# Mutating an antibody Fv against a helix-turn-helix regulator

The target is a helix-turn-helix transcriptional regulator from Bacilli, possibly a single domain of it.

Target sequence (its residues carry no prefix): MSNFGSDVFEELERKGITQRQLAQALGISAPYLNDILNGRREATLQKERIKAYLKEKEEAKHGQR

Starting Fv (heavy chain H: and light chain L:, each numbered sequentially): VH: QVQLVESGGGVVRPGRSLRLSCAASGFTFSSYIMNWVRQAPGKGLEWVAYIYPDGNVKYYRDSVKGRFTISRDDSKNTLYLQMNSLRTEDTAVYYCARDDYSDNGDTYQPIGFAVWGLGTTVTVSS VL: DIVMTQSPLSLSVTPGEPASISCRSSQSLVSSQGDNFLDWYLQKPGHSPQLLIYLASNRFSGVPDRFSGSGSGTEYTLKISRVEAEDVGVYYCMQSFSDLLTFGQGTKLEIK

A model of the two together, with the target as the first chain:
């Protein structure tokens, strides 16, 4: 059973994006992001924003030469 | 030297207010989650509230929600607890605590309350 | 709220003997990454609390290796392999998995 936090950690590693960079892009603190990814906070809106950001990074990467 | 110093405790009647301060020194205050923990006379530890570094994300124990406000002023390296509508059951020593982490490159690992102040005493009695 | 239940609530130990304190949570403390968000603190008489163990089994800096933590899910144990006089105080477990943090009731350790 896949898990939001685990999927995000794997994707961040694969894309070379740090938690600090992701937190900055979302305008939230790194400790808060870390707690969301560890399943310690219900943050449905932030989870959707995380997914959208990572999808944008994947699409932008494919659009470059 | 890392240090936390609480102040603002006192003796007040029920229904009154107090503002606690926690002055931080020796570390980058703005990088840490900060906590208030209290201990009633002869009783165990009870978490009260914490605040994330951005100052906008805050959590409270249910029994103080709506009465207490945690805040921080990073320019003064100070944590606050505004306590309104005080009750006798709020009588306790109030500690501030730094919630530590390990930074292993680009990741955070929570450690726990690694630095504590000496506490300030709040007594609510008629 | 996650309820943290410690046992025993008090124990009396002969110096040099082992001690064991258990902590049970009303729900799992395991994160999406497999970490157990359970800490142990010691409050010596007349002092502020001090961190002993974090994430169930990691000793905090400066904590003697006679202290060890173990457990997973809802069951956790703090062990002291050889109790010394300086270990006297009240031991607390605390869960940091939930957005509302809770301590156990405390276990008072005394020397016989």
């Amino acid at each position: 059973m896949s898990n939001f936090g685990s999927d995000v950690f794997e994707e961040l590693e694969r894309k070379g994006i740090t938690q600090r960079q992701l937190a900055q892009a979302l305008g939230i603190s790194a400790p808060y992001l870390n707690d969301i990814l560890n399943g310690r906070r219900e943050a449905t809106l932030q989870k959707e924003r995380i997914k959208a950001y990572l999808k944008e990074k994947e699409e932008a990467k494919h659009g470059q030469r | 030297q890392v240090q936390l110093v609480e102040s603002g405790g006192g003796v007040v009647r029920p229904g009154r207010s107090l503002r606690l301060s926690c002055a931080a020194s020796g570390f980058t205050f703005s990088s840490y989650i900060m906590n208030w923990v209290r201990q009633a006379p002869g009783k165990g530890l009870e978490w009260v509230a914490y605040i994330y570094p951005d100052g906008n994300v805050k959590y409270y124990r249910d029994s103080v929600k709506g009465r207490f406000t945690i805040s921080r002023d990073d320019s003064k390296n100070t944590l606050y607890l505004q306590m309104n509508s005080l009750r006798t059951e709020d009588t306790a020593v109030y500690y501030c605590a730094r919630d530590d982490y390990s930074d292993n490159g680009d990741t955070y690992q929570p450690i726990g309350f690694a630095v504590w102040g000496l506490g300030t005493t709040v007594t609510v009695s008629s | 709220d996650i309820v943290m239940t410690q046992s025993p609530l008090s124990l009396s130990v002969t110096p040099g003997e082992p001690a064991s304190i258990s902590c049970r949570s009303s729900q799992s403390l395991v994160s999406s990454q497999g970490d157990n968000f359970l800490d142990w603190y010691l409050q010596k008489p007349g002092h502020s609390p001090q961190l002993l163990i974090y994430l169930a089994s990691n000793r905090f800096s400066g904590v003697p290796d006679r202290f060890s933590g173990s457990g997973s899910g809802t069951e956790y144990t703090l062990k002291i392999s050889r109790v010394e006089a300086e270990d006297v105080g009240v031991y607390y477990c605390m869960q940091s998995f939930s957005d509302l943090l809770t301590f156990g009731q405390g276990t008072k350790l005394e020397i016989k």

All structures and binding outcomes here are computed predictions, not measurements.

Candidate 1. Applied together to the starting design, our first reference, H:p.Tyr50Trp, H:p.Asp54Pro and H:p.Tyr108Arg are predicted to be highly detrimental to binding. In the reference, H:Tyr50 hydrogen-bonds to target Arg41, H:Asp54 grazes Ser29, and H:Tyr108 lies against Ala30 and Asn34 while hydrogen-bonding to Arg20. The mutant has no reliable modelled pose. An arginine near Arg20 could be repelled, but any of the three mutations might be responsible, and none is kept.

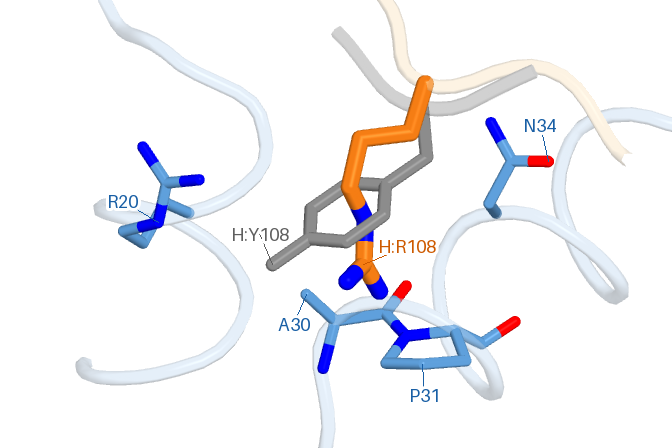
H:p.Tyr108Arg laid onto the reference pose near target Arg20, Ala30 and Asn34, with the old side chain gray, the new one orange and target residues blue. Dashes in these pictures mark polar contacts in a single prediction; a bond that most other predictions lack is treated as absent in the text.

Candidate 2. In the event of H:p.Tyr52Trp, predicted affinity for the target drops sharply. H:Tyr52, in CDR-H2, rests against target Pro31, Tyr32 and Asp35 and hydrogen-bonds to Asp35 and Arg41. With tryptophan, the model cannot place the binder convincingly. The larger ring lacks a hydroxyl and probably cannot reproduce this mix of close fit and polar contact, so tyrosine stays.

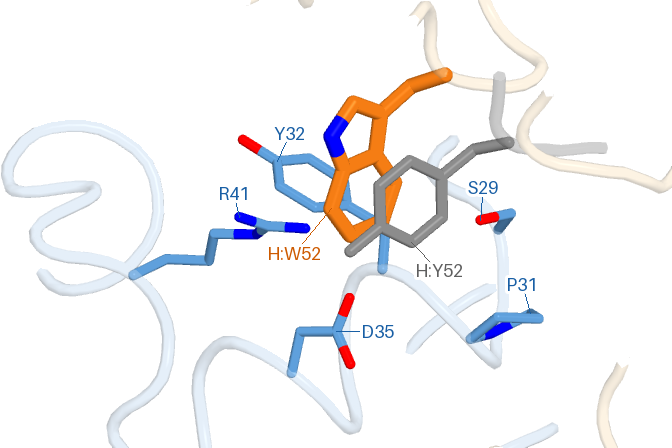
H:p.Tyr52Trp with target Pro31, Tyr32, Asp35 and Arg41.

Candidate 3. The variant with H:p.Tyr52Phe, H:p.Gly55Asp and L:p.Gln33Glu looks, in the model, like a worse binder than the reference. Phenylalanine removes the hydroxyl that can bond to target Asp35 and Arg41. H:Gly55 has no lasting target contact, while glutamate puts a charge where L:Gln33 hydrogen-bonds to Ser6 and touches Phe9. The new pose is uncertain, so the lost hydroxyl is only one suspect. All three are dropped.

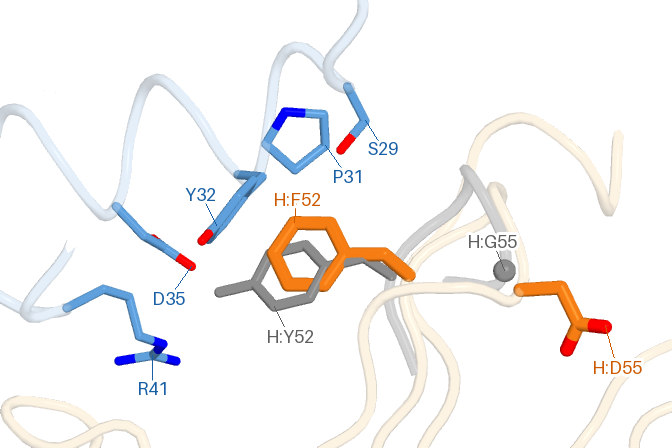
H:p.Tyr52Phe and H:p.Gly55Asp laid onto the reference pose near target Ser29, Tyr32, Asp35 and Arg41.

Candidate 4. Our model estimates that H:p.Val57Ala, H:p.Tyr108Arg and L:p.Ser98Thr together greatly diminish binding. Alanine shortens a side chain that leans on target Tyr32, arginine replaces the ring covering Ala30 and Asn34, and L:Ser98 only skims Arg40 and Arg41 to begin with. No dependable pose emerges, and the reference stands. Both candidates with H:Arg108 fare badly, which casts suspicion on it without isolating its effect.

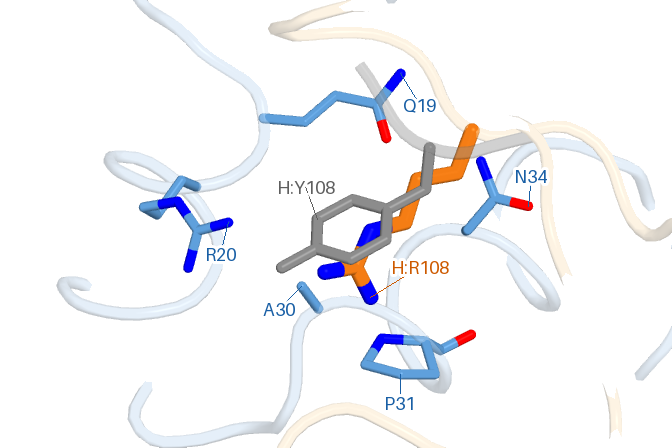
H:p.Tyr108Arg with target Gln19, Arg20, Ala30 and Asn34.

Candidate 5. Variant H:p.Thr107Ser, modelled against the target: essentially no change in affinity. H:Thr107, in CDR-H3, just brushes target Gln19, and serine makes no consistent contact. Elsewhere, the backbone of L:Ser32 loses its hydrogen bond to Ser6 at no evident cost. The threonine methyl seems to contribute little, but with nothing gained, the mutation is left behind.

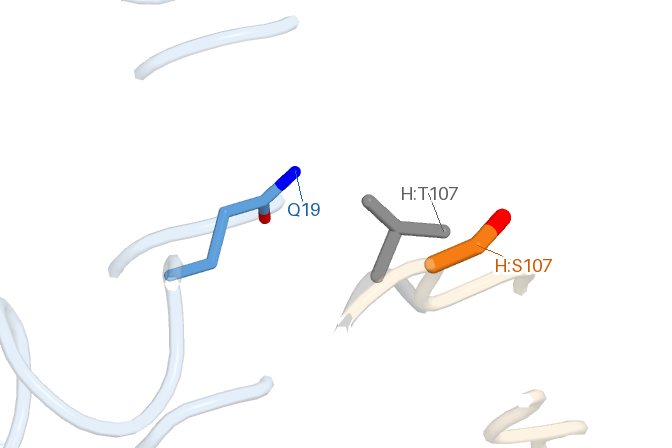
H:p.Thr107Ser with target Gln19.

Candidate 6. With H:p.Asp103Ser, the binder is expected to bind about as tightly as before. This CDR-H3 aspartate forms a salt bridge with target Arg20, which serine hardly reaches. A salt bridge can be worth little when its attraction is offset by the cost of pulling charges away from water, and that may be the case here. The reference keeps its aspartate.

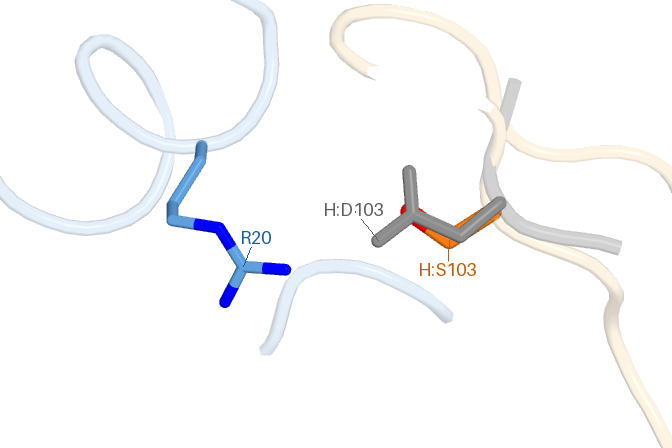
H:p.Asp103Ser with target Arg20.

Candidate 7. Applied to this binder, L:p.Phe97Gln is predicted to be beneficial for binding. Both side chains at this CDR-L3 position make only glancing contact with the target loop from Gly39 to Arg41. The clearer changes are in CDR-L1, where L:Ser32 gains hydrogen bonds to the backbone of Asn38 and Gly39, and its own backbone switches partner from Ser6 to Asn3. L:Ser31 stops resting on Asn38. The benefit may be indirect, with removal of the bulky ring letting the neighboring loop settle differently. This candidate becomes the reference.

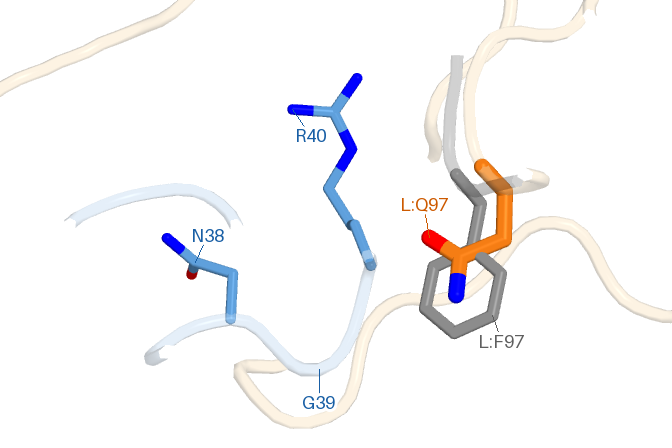
L:p.Phe97Gln with target Asn38, Gly39 and Arg40.

Candidate 8. In the event of H:p.Pro110Asn, L:p.Ser32Tyr and L:p.Ser98Glu, affinity is expected to fall steeply. H:Pro110 and L:Ser98 have only marginal contacts, whereas L:Ser32 is hydrogen-bonded to target Asn3 and the backbone of Asn38 and Gly39. Tyrosine plausibly cannot fit where serine sits so close to the main chain. With three mutations and no trustworthy pose, that remains an inference. The set is discarded.

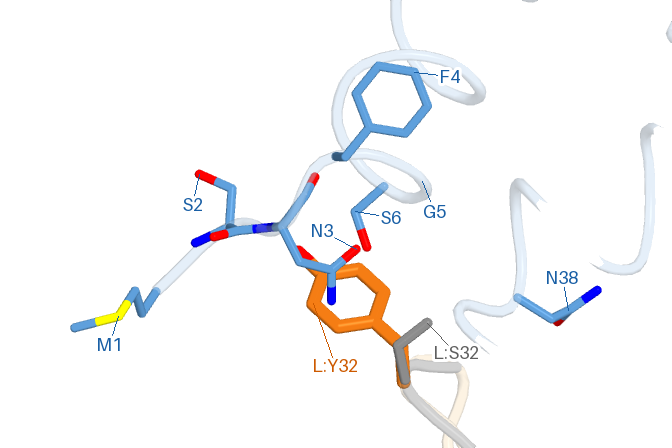
L:p.Ser32Tyr laid onto the reference pose near target Met1 through Ser6 and Asn38.

Candidate 9. The H:p.Tyr50Trp variant looks like a much worse binder than the reference in the prediction. H:Tyr50, in CDR-H2, hydrogen-bonds to target Arg41. Tryptophan lies against that arginine but gives up the bond, and L:Gln33 also loses its hydrogen bond to Asn3. Aromatic contact alone seems a poor substitute for the tyrosine hydroxyl. The mutation is rejected, and could by itself account for the loss in candidate 1.

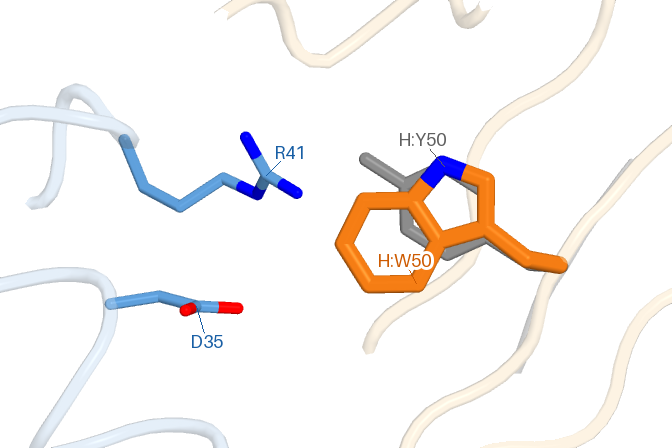
H:p.Tyr50Trp with target Asp35 and Arg41.

Candidate 10. Our model estimates that H:p.Pro53Val severely diminishes binding. H:Pro53 sits against target Ser29 and Pro31, at the start of a helix. Valine, branched and nonpolar, may suit that spot poorly or reshape CDR-H2, but there is no reliable pose whose contacts could explain the loss. The reference is unchanged.

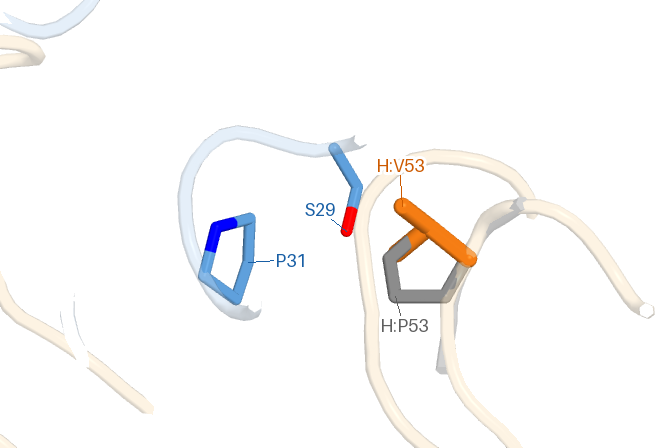
H:p.Pro53Val laid onto the reference pose near target Ser29 and Pro31.

Candidate 11. Variant H:p.Tyr101Arg, modelled against the target: a loss in affinity. H:Tyr101, in CDR-H3, has no stable target contact in the reference. Arginine forms a salt bridge with target Asp35 but also comes close to the positive Arg40. H:Asp54 gains contacts with Ser29, while L:Ser32 loses its hydrogen bond to Asn3 and L:Gln33 loses those to Asn3 and Ser6. Repulsion and the loosened light chain probably outweigh the gains, and the mutation is not kept.

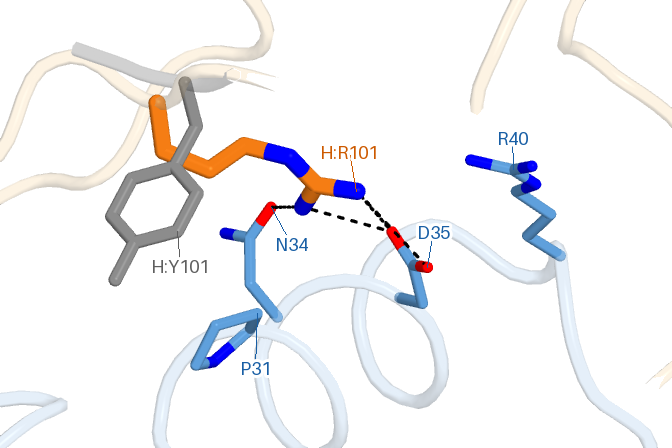
H:p.Tyr101Arg with target Pro31, Asn34, Asp35 and Arg40.

Candidate 12. With H:p.Pro53Asn, H:p.Val57Ile and L:p.Phe37Gln, the binder is expected to bind far less tightly. Each mutation alters a packing contact: H:Pro53 with target Ser29 and Pro31, H:Val57 with Tyr32, and L:Phe37 with Arg40. The model settles on no convincing complex, so the damage cannot be assigned to any one of them. None carries forward.

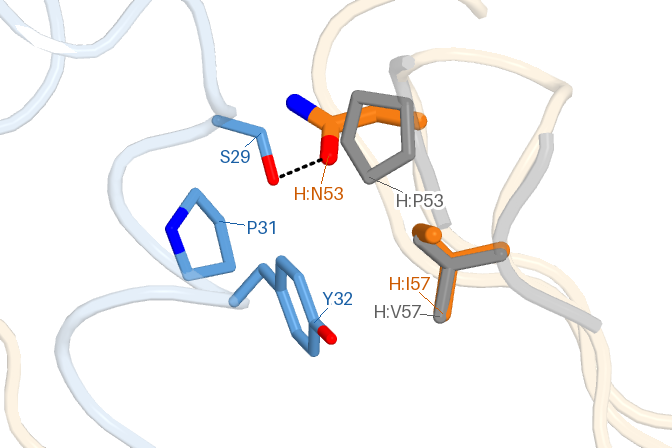
H:p.Pro53Asn and H:p.Val57Ile with target Ser29, Pro31 and Tyr32.

Candidate 13. Applied to this binder, H:p.Pro110Ser is predicted to be roughly neutral for binding. The CDR-H3 proline lightly touches target Asn34 and Arg40, and serine is similarly peripheral to Asp35 and Arg40. The rigid proline ring appears dispensable here, but the reference stays as it is.

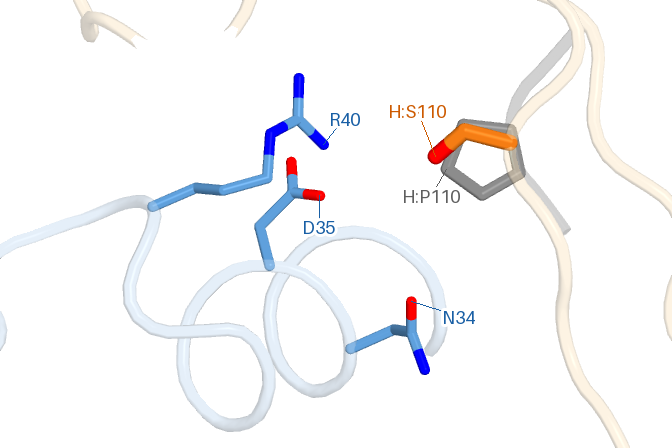
H:p.Pro110Ser with target Asn34, Asp35 and Arg40.

Candidate 14. In the event of H:p.Pro53Asp, H:p.Asp106Ser and L:p.Phe37Asp, predicted affinity rises greatly. H:Asp53 preserves the contact with target Pro31 and now hydrogen-bonds to Ser29. L:Asp37 still lies against Arg40 and adds a salt bridge to it, as does nearby L:Asp35. H:Ser106 merely grazes Gln19, replacing an aspartate with no steady contact. H:Asp54 moves against Ser29 and L:Ser32 bonds to the backbone of target Leu37, although H:Tyr52 loses its packing with target Asp35 and L:Ser96 its backbone bond to Arg40. Well-placed negative charge could explain the contrast with the neutral amides in candidate 12, but no mutation here is tested alone. All three enter the new reference.

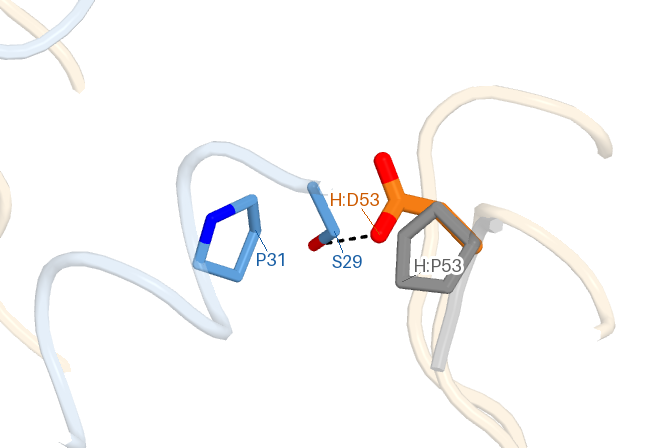
H:p.Pro53Asp with target Ser29 and Pro31.

Candidate 15. The variant with H:p.Ser106Glu, L:p.Gln33Asn and L:p.Asp99Leu looks, as modelled, like a far worse binder than the reference. H:Glu106 stays at the fringe by target Thr18 and Gln19, and L:Leu99 rests on Arg41 as the aspartate does. The shorter L:Asn33 bonds to Asn38 but gives up glutamine's hydrogen bonds to Asn3 and Ser6 and its contact with Phe9. L:Ser32 also loses bonds to Asn3, Leu37 and Gly39. This points to a disrupted CDR-L1, though removing a negative charge beside Arg41 may contribute. The reference holds.

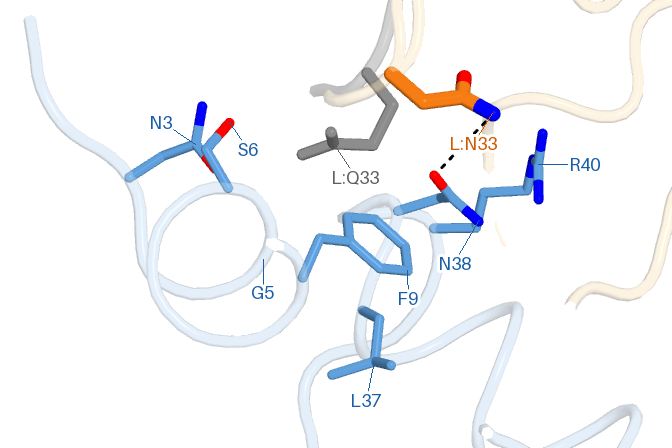
L:p.Gln33Asn with target Asn3, Ser6, Phe9 and Asn38.

The best design overall is candidate 14, which carries H:p.Pro53Asp, H:p.Asp106Ser, L:p.Phe37Asp and the earlier L:p.Phe97Gln. It is predicted to bind far better than the start, and its interface is modelled with confidence.

Final Fv: VH: QVQLVESGGGVVRPGRSLRLSCAASGFTFSSYIMNWVRQAPGKGLEWVAYIYDDGNVKYYRDSVKGRFTISRDDSKNTLYLQMNSLRTEDTAVYYCARDDYSDNGSTYQPIGFAVWGLGTTVTVSS VL: DIVMTQSPLSLSVTPGEPASISCRSSQSLVSSQGDNDLDWYLQKPGHSPQLLIYLASNRFSGVPDRFSGSGSGTEYTLKISRVEAEDVGVYYCMQSQSDLLTFGQGTKLEIK

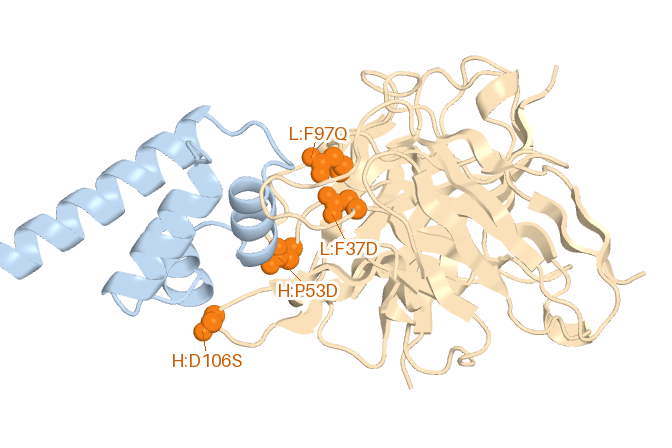
The whole final complex, with the target pale blue, the binder pale orange and side chains that differ from the start as orange spheres.

So what does this target want? Around its Pro31, Tyr32, Asp35 and Arg41, the predictions favor tyrosines at H:50 and H:52, which offer both a ring and a hydrogen-bonding hydroxyl. H:Ile33, H:Val57 and H:Tyr59 supply the surrounding packing, and H:Tyr108 covers Gln19, Ala30 and Asn34. On the light chain, they favor a small serine at L:32 against the target backbone and the reach of glutamine at L:33, though both lessons come from combined mutations. Glutamine is preferred to phenylalanine at L:97. The best-rated combination also places aspartates at H:53, beside Ser29, and at L:37, where it joins L:Asp35 in pairing with Arg40.

The predictions disfavor tryptophan at H:50 or H:52, valine at H:53, and arginine near the target's own arginines, at H:101 and probably H:108. Serine at H:103, H:107 or H:110 makes little difference. A salt bridge alone is a poor guide to predicted affinity, so judge each new charge by its neighbors and by whether the hydrogen bonds across the rest of the interface survive.